A minibinder on the helices and strands of an HU domain

The surface covered by the binder runs from the N-terminal helices of an HU domain-containing protein from Bacteroidales onto its neighboring strands. The helices offer mostly aliphatic side chains, and the strands a cluster of aromatic rings with basic residues nearby.

Target sequence: MNKKELIRAISRELNPPMSQDKITLILDKAVEITKRTLATGEPVKWAGFGSFVLKDVPPRYYYSTKQKKYTTSKGSKRITFVPSRAK

Starting sequence of the 93-residue minibinder: MSEKKIIGDILFLILYELLKDEEDPDYEDIQSAFAALFEAMISSSDNPEAKRKARRYVREVLREIRKDDDDDDTEEVLEILKRAHGKIVDILF

Backbone model:
Amino acid sequence: MNKKELIRAISRELNPPMSQDKITLILDKAVEITKRTLATGEPVKWAGFGSFVLKDVPPRYYYSTKQKKYTTSKGSKRITFVPSRAK
Amino acid sequence: MSEKKIIGDILFLILYELLKDEEDPDYEDIQSAFAALFEAMISSSDNPEAKRKARRYVREVLREIRKDDDDDDTEEVLEILKRAHGKIVDILF
């Protein structure tokens, strides 16, 4: 399901239906605020499912199956998701 | 449509939008993030058989992605994961 299909489905399931433009704004703001919150280092929690987090990914020395040799990955901060149950 | 399905779809959308524009993507990190999201969706189900079937399917999808060349672009991996999300929803709901 793509973004437009999700927006249509949400609009149709609300009673009364909500305009697709309003739902688009809400979802776009959710993405924007999630990204901005993560940039400060604060996780974004969805109770019962898990959290979006920003984690530090250190440089790693690993075997590349494509290059058939050991290589070094670049260290960075990565957005990821951590489930609340599976720890 | 259940509330858990709608939340799962929203979480997939958020994670997809956060990762698709990343300047220095890493396939393993992308796979790990979506695997965690899929597990969260699966764990929300009360149906043991649906959970088992969905977990098996996720393992197969991730194994298939790992067999691809390092030349795979992020867009192709994300399309595979988008299709997988649809199938996981069908299994669970």
């Amino acid at each position: 399901m793509n973004k437009k299909e999700l927006i249509r489905a949400i609009s149709r399931e609300l009673n009364p239906p909500m305009s697709q433009d309003k739902i688009t704004l809400i979802l776009d703001k959710a993405v924007e605020i999630t990204k901005r919150t993560l940039a400060t280092g604060e996780p974004v929690k969805w109770a019962g499912f898990g959290s979006f987090v920003l984690k530090d990914v250190p440089p790693r020395y690993y075997y590349s199956t494509k290059q058939k040799k050991y290589t070094t990955s670049k260290g960075s901060k990565r957005i990821t998701f951590v489930p609340s149950r599976a720890k | 449509m259940s509330e858990k399905k709608i939340i799962g779809d929203i979480l997939f959308l958020i994670l997809y939008e956060l990762l698709k524009d990343e300047e220095d993507p890493d396939y393993e990190d992308i796979q790990s993030a979506f695997a965690a999201l899929f597990e969260a969706m699966i764990s929300s189900s009360d149906n043991p058989e649906a959970k088992r079937k969905a977990r098996r399917y996720v393992r197969e999808v991730l194994r298939e992605i790992r067999k691809d060349d390092d030349d795979d672009d992020t867009e192709e991996v994300l399309e595979i994961l988008k299709r997988a999300h649809g199938k996981i929803v069908d299994i669970l709901f």

The binder's first helix lies across target L6, L27, V31, W46, F49 and F52. Its second follows the target from R78 to P83 and also reaches F49. All structures and binding outcomes here are computer predictions, not measurements. Each mutant is made from the best binder so far, the current lead, and compared with it.

In the starting design, A36 of the second helix rests on target F81 and P83, while S43 has no steady partner. Introducing A36G/S43N is predicted to raise binding. G36 only grazes the same residues, and N43 brushes target S84 and A86. Binder L11 gains target F81 and binder E39 gains target P83, although D24 loses its salt bridge to target R78. Removing a methyl group may let the helix settle closer, but either mutation could be responsible. Both are carried forward.

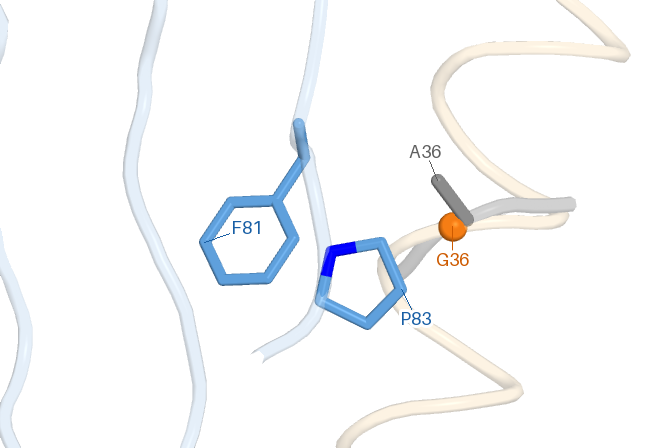
A36G beside target F81 and P83, with the old side chain in gray, the new in orange and target residues in blue. These views use one predicted model apiece and draw its polar contacts as dashes; some don't hold up in repeat predictions, and the text doesn't count them.

Binder E22, in a loop, forms a salt bridge with target R78, and S32 lightly meets target T80. With E22Q/S32D, the binder likely ranks alongside the current lead, which is retained. Q22 skims target R78 and I79, and D32 skims K55 and T80. The salt bridge seems dispensable, unless the aspartate compensates for it.

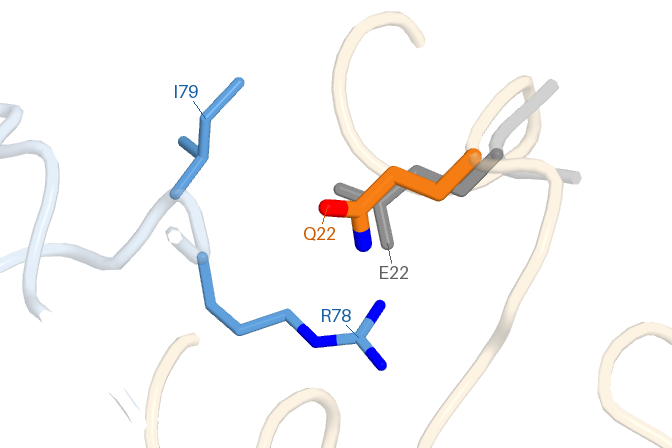
E22Q with target R78 and I79.

Binder L11 sits among target W46, F49, F52 and F81, while N43 lies at the edge of the interface by S84 and A86. L11Y/N43L likely disfavors complex formation strongly. Y11 meets the same rings and L43 makes only glancing contacts, but binder K4 loses target F49 and binder I10 loses target L27 and W46. The larger tyrosine may lever the first helix out of place.

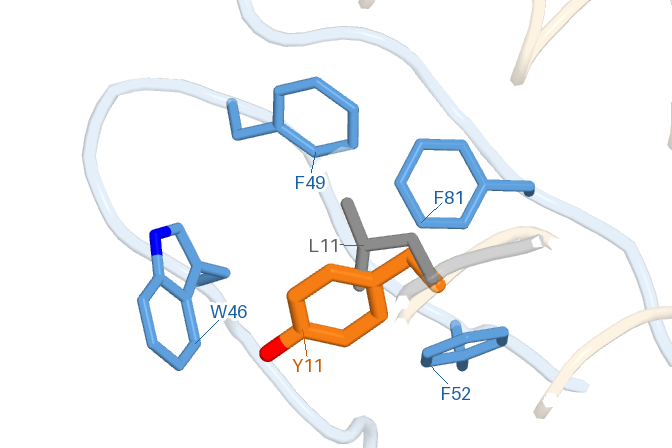
L11Y among target W46, F49, F52 and F81.

Binder A33 lies against target T80, and K82, in the fourth helix, just reaches target M1. Carrying A33T/K82R, the binder is expected to bind less readily. T33 adds a hydrogen bond to target T80, and R82 remains peripheral, but binder I14 loses target V31 and L19 loses I79. The new bond may not repay the cost of fitting a branched side chain against the strand.

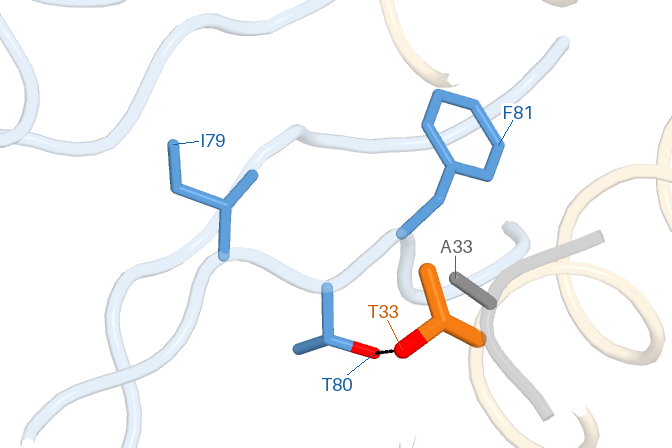
A33T with target I79, T80 and F81.

The binder is next altered by A33E/A40W, replacing the alanine at target T80 and another that touches target F49, F81 and P83. Its predicted grip is greatly loosened. The model cannot place this mutant reliably, so no new contacts can be read. Both alanines face the target, and there is probably too little room for one or both replacements.

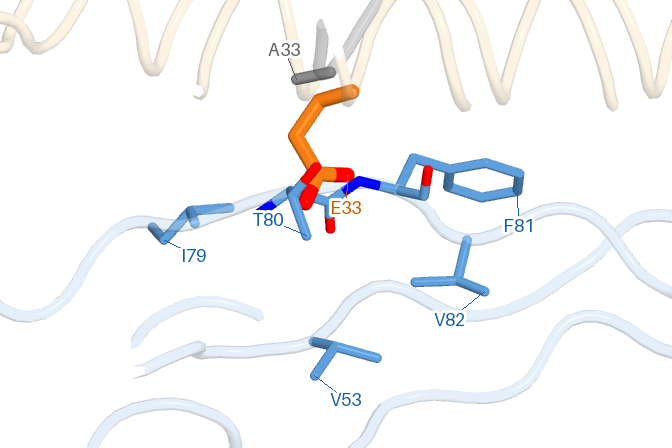
A33E laid onto the earlier design's pose, with target V53, I79, T80, F81 and V82.

Binder K4 leans on target F49 from the start of the first helix, and A33 on target T80. Following K4G/A33I, the target is predicted to be bound far worse than by the current lead. G4 scarcely reaches the ring. I33 keeps its contact, but binder L19 loses target I79 and D24 loses its backbone hydrogen bond to target R78. As with threonine, bulk at 33 may push the binder off the strand, and losing the lysine could add to the cost.

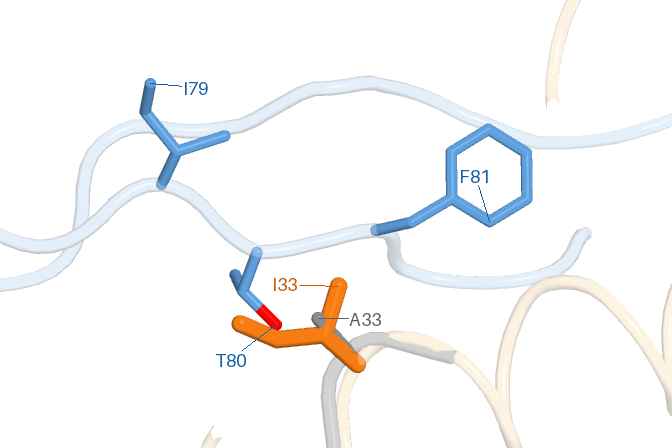
A33I with target I79, T80 and F81.

Binder I14 fits between target V31, T34 and F52, while N43 brushes S84 and A86. Introducing I14R/N43W is expected to lower binding sharply. No dependable arrangement of the complex emerges. Burying a charge in the largely nonpolar site at 14 is a plausible cause, though the tryptophan may also interfere.

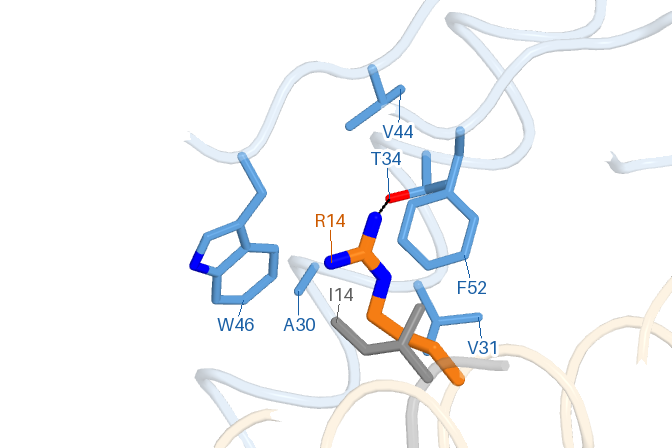
I14R with target A30, V31, T34, V44, W46 and F52.

Binder L15 contacts target F52, and G36 passes over F81 and P83. With L15V/G36L, the binder likely ranks far below the current lead. Its position on the target is uncertain. Valine shortens the reach toward the ring, while leucine adds bulk where the helix may need to approach closely; either could do the damage.

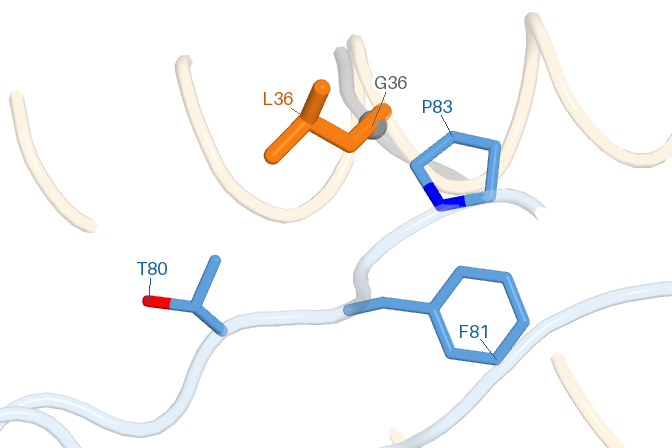
G36L with target T80, F81 and P83.

Binder D24 makes a backbone hydrogen bond to target R78, and S32 grazes target T80. D24E/S32T likely leaves complex formation about the same, and the lead is unchanged. E24 preserves the bond, T32 skims target K55 and T80, and binder D72 picks up target K66. A bond through the backbone would be expected to tolerate such a conservative exchange.

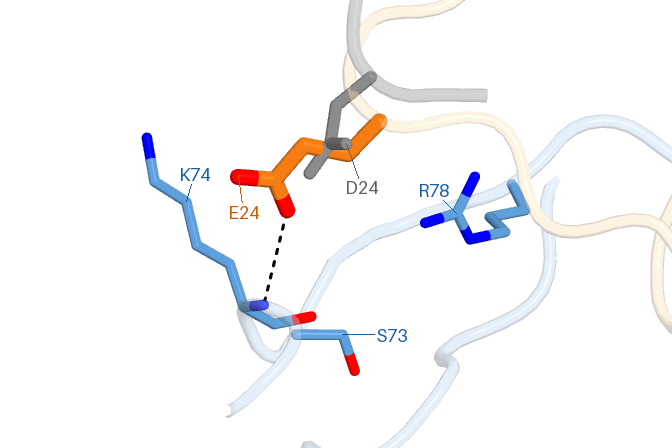
D24E with target S73, K74 and R78.

The pair I14Y/D26W replaces the isoleucine between target V31, T34 and F52 and a loop aspartate that lightly meets target R78. The binder is now predicted to bind much less readily. Y14 contacts target A30, V31, W46 and F52 but not T34, and W26 finds target R60 and Y62. Meanwhile binder K4, D9 and I10 lose target F49, L6 and L27, respectively. The new rings appear to win local contacts at the expense of the first helix's overall fit.

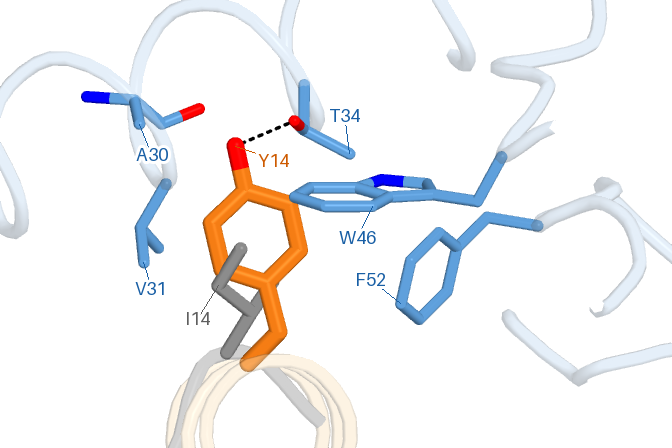
I14Y with target A30, V31, T34, W46 and F52.

The same positions, with I14 on target V31, T34 and F52 and D26 near target R78, are altered by I14H/D26E. The modelled grip is loosened. H14 touches target A30, V31 and F52, again missing T34, while E26 stays marginal beside Y62 and R78. Taken with arginine and tyrosine, histidine suggests that this site prefers a compact aliphatic side chain, although none is tested alone.

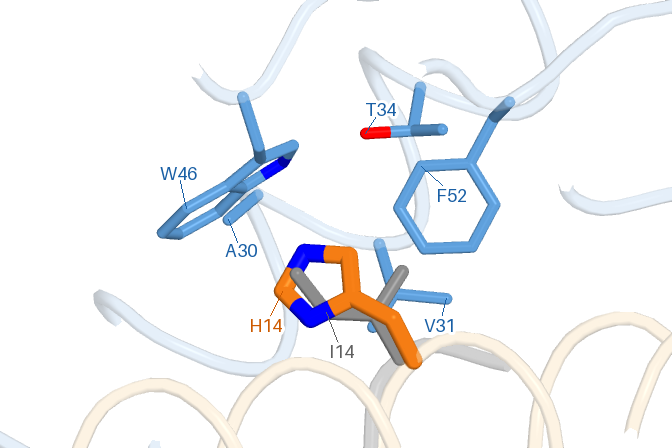
I14H with target A30, V31, T34, W46 and F52.

Binder K4 rests on target F49, and E39 on target P83. Following K4R/E39K, the target should be bound about as well as by the current lead, which the model therefore leaves in place. Both contacts persist, despite the charge reversal at 39. They probably rely on the hydrocarbon stems of these long side chains more than on their charged tips.

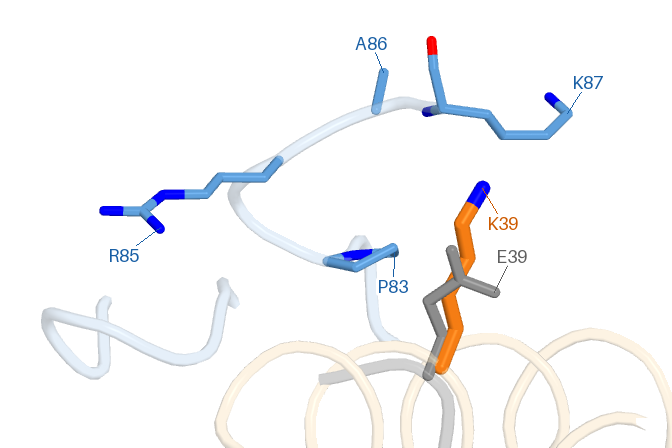
E39K with target P83, R85, A86 and K87.

K4L/A33F returns to the lysine on target F49 and the alanine on target T80. Introducing it is predicted to lower binding greatly. The model settles on no trustworthy complex. The leucine's share is unknown, but every larger residue tried at 33 has accompanied a loss, which points to crowding at the strand.

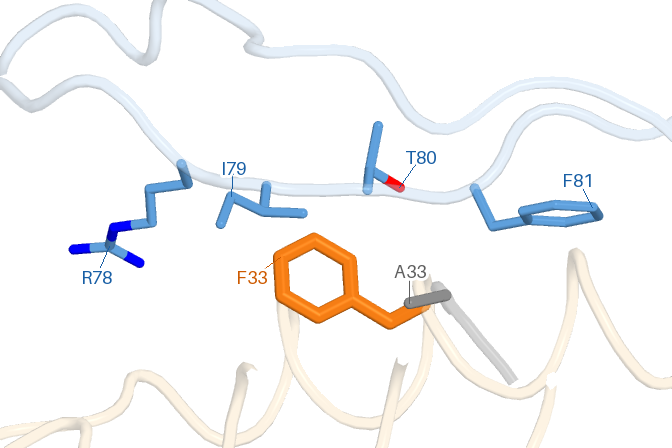
A33F with target R78, I79, T80 and F81.

Binder D9 touches target L6, and E22 is paired with target R78. With D9H/E22Q, the binder likely ranks above the current lead, and it takes over that role. H9 contacts target M1 as well as L6, and Q22 hydrogen-bonds to the backbone of target I79. Backbone hydrogen bonds also form from binder M1 to target E13 and from E23 to target R78, while L13 loses target L6 and I14 loses V31. Since E22Q brought no gain alongside S32D, the histidine may be the difference, its ring suiting nonpolar neighbors better than a carboxylate does. The two could also act together.

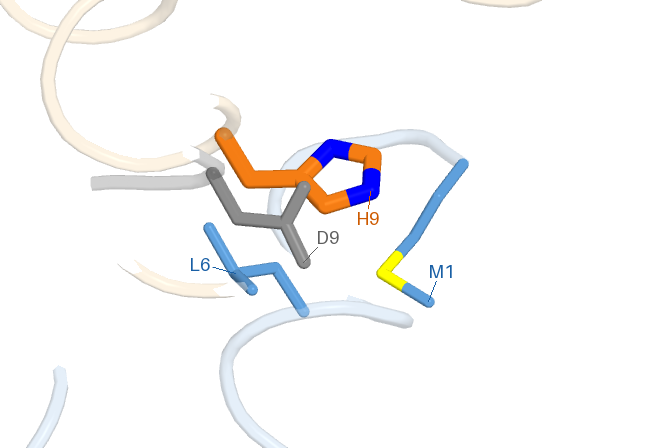
D9H with target M1 and L6.

In this lead, binder A40 lies on target F49 and P83, and M41 only brushes F49. A40G/M41Q likely favors complex formation, and both mutations are kept. G40 sits lightly over target G48, F49 and P83, while Q41 makes firmer contact with F49. Binder N43 now hydrogen-bonds to the backbone of target S84, and binder I6 meets target I10. There are costs: binder L11 loses target F81, binder M1 loses its packing against target E13, and K4 nears the like charge of target K87. A second glycine may let the helix nestle closer, though its effect cannot be separated from the glutamine's.

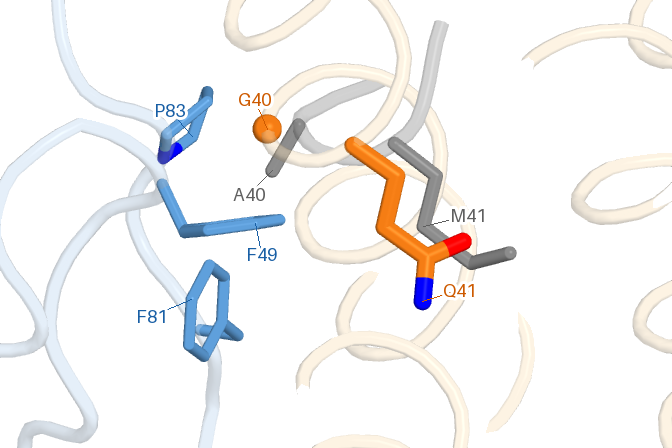
A40G/M41Q with target F49, F81 and P83.

Binder G40 skims target G48, F49 and P83, and S44 contacts F49. Bearing G40V/S44I, the binder is expected to bind far less readily. V40 presses on target F49, F81 and P83, I44 keeps F49, and binder L11 regains F81. However, binder K4 loses target F49 and E39 loses P83. The branched side chains may act as wedges, consistent with the earlier loss when tryptophan occupied position 40.

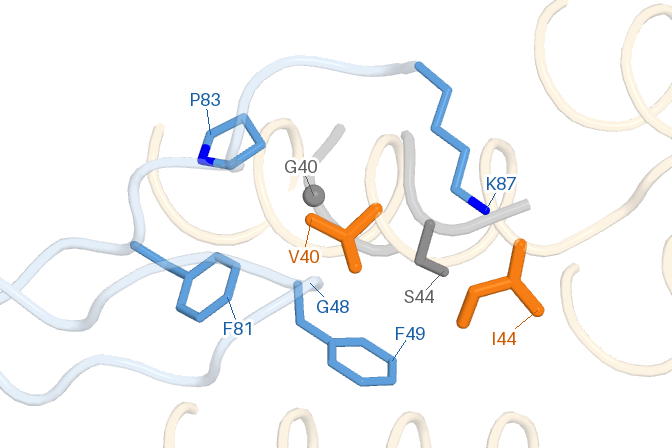
G40V/S44I with target G48, F49, F81, P83 and K87.

The binder is altered by M1R/L19D, where its M1 makes a backbone hydrogen bond to target E13 and L19 covers target I79. Its computed grip is much loosened. R1 has no lasting partner, and D19 trades the isoleucine contact for a salt bridge with target R78. An exposed ion pair is probably a poor substitute for nonpolar packing, though the lost terminal bond may count too.

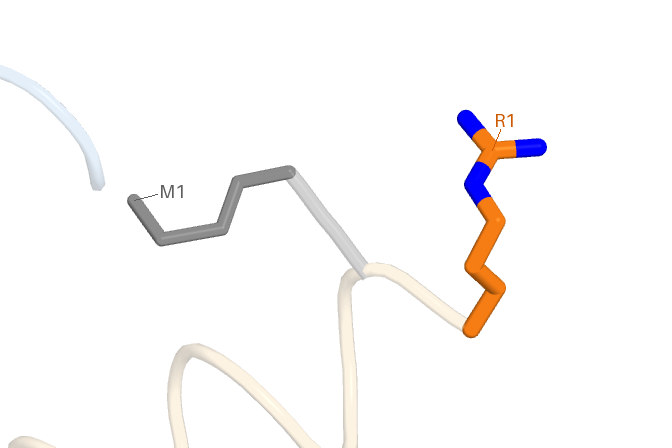
M1R, with the old binder laid onto the new pose and no target residue near enough to be drawn.

Binder L13 touches target K3 and L27, and E23 makes a backbone hydrogen bond to target R78. Following L13F/E23P, the target is predicted to be bound about as well as by the current lead, which stays. F13 extends to target L6 and V31, and P23 keeps the bond. There seems to be room for a ring at 13, but the contacts do not explain why the wider coverage brings no gain.

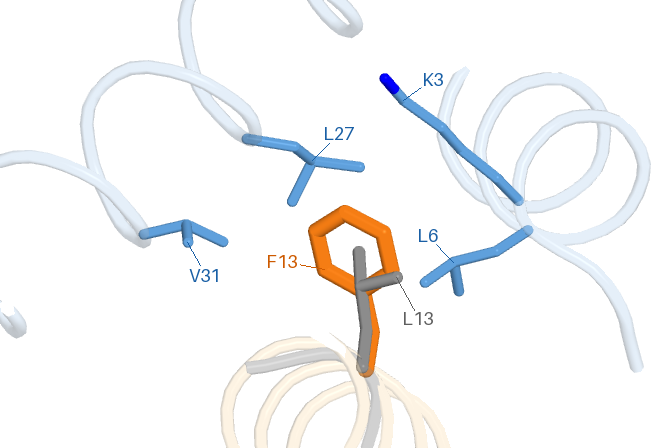
L13F with target K3, L6, L27 and V31.

Binder L15 lies on target F52, and S32 grazes target T80. Introducing L15F/S32L is expected to lower binding. F15 reaches target I79 and T80 as well as F52, but binder L19 loses I79 and L32 finds no steady partner. New contacts from binder L13 to target L6 and from Q22 to the backbone of target K77 do not make up the difference. The ring may simply displace a neighbor; with the valine result, this hints that leucine is the best-fitting size tried at 15.

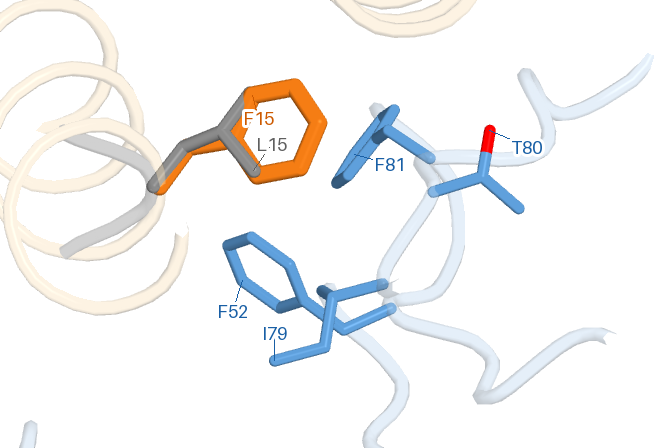
L15F with target F52, I79, T80 and F81.

The best design overall combines A36G/S43N, D9H/E22Q and A40G/M41Q. It is predicted to bind far better than the starting design, and its interface is modelled with confidence.

Final sequence: MSEKKIIGHILFLILYELLKDQEDPDYEDIQSAFAGLFEGQINSSDNPEAKRKARRYVREVLREIRKDDDDDDTEEVLEILKRAHGKIVDILF

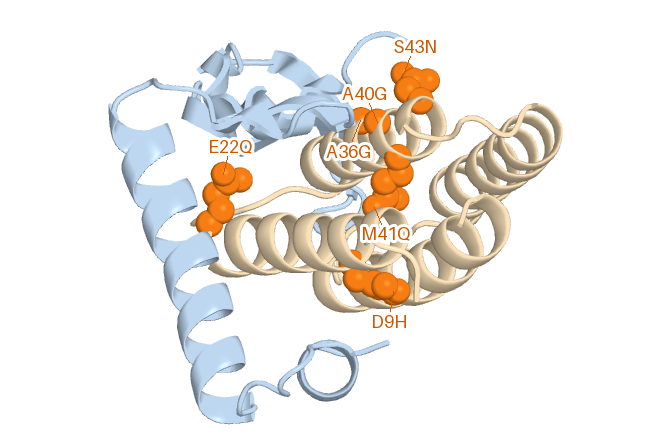
The final complex, with the target in pale blue, the binder in pale orange and side chains that differ from the start as orange spheres.

Because the mutations come in pairs, preferences at single positions remain inferences. For this target, the predictions favor an aliphatic face on the binder's first helix: I7, I10, L11, I14 and L15 against the target's W46, F49 and F52, with L18 and L19 covering target I79. On the second helix they favor very small residues facing the strand, alanine at 33 and glycine at 36 and 40, with L37 on target F81 and Q41 and S44 on target F49.

Around this core, the favored designs place H9 against target M1 and L6, and use the amides Q22 and N43 to bond to the target backbone at I79 and S84. Binder D29 and D46 pair with target R78 and K87. Positions 4 and 39 appear to accept other long, charged side chains, and 32 other small polar ones. The predictions weigh against rings at 11, 14 and 15, charge at 14 or 19, and added bulk at 33, 36 or 40, even when the replacement makes a new contact of its own.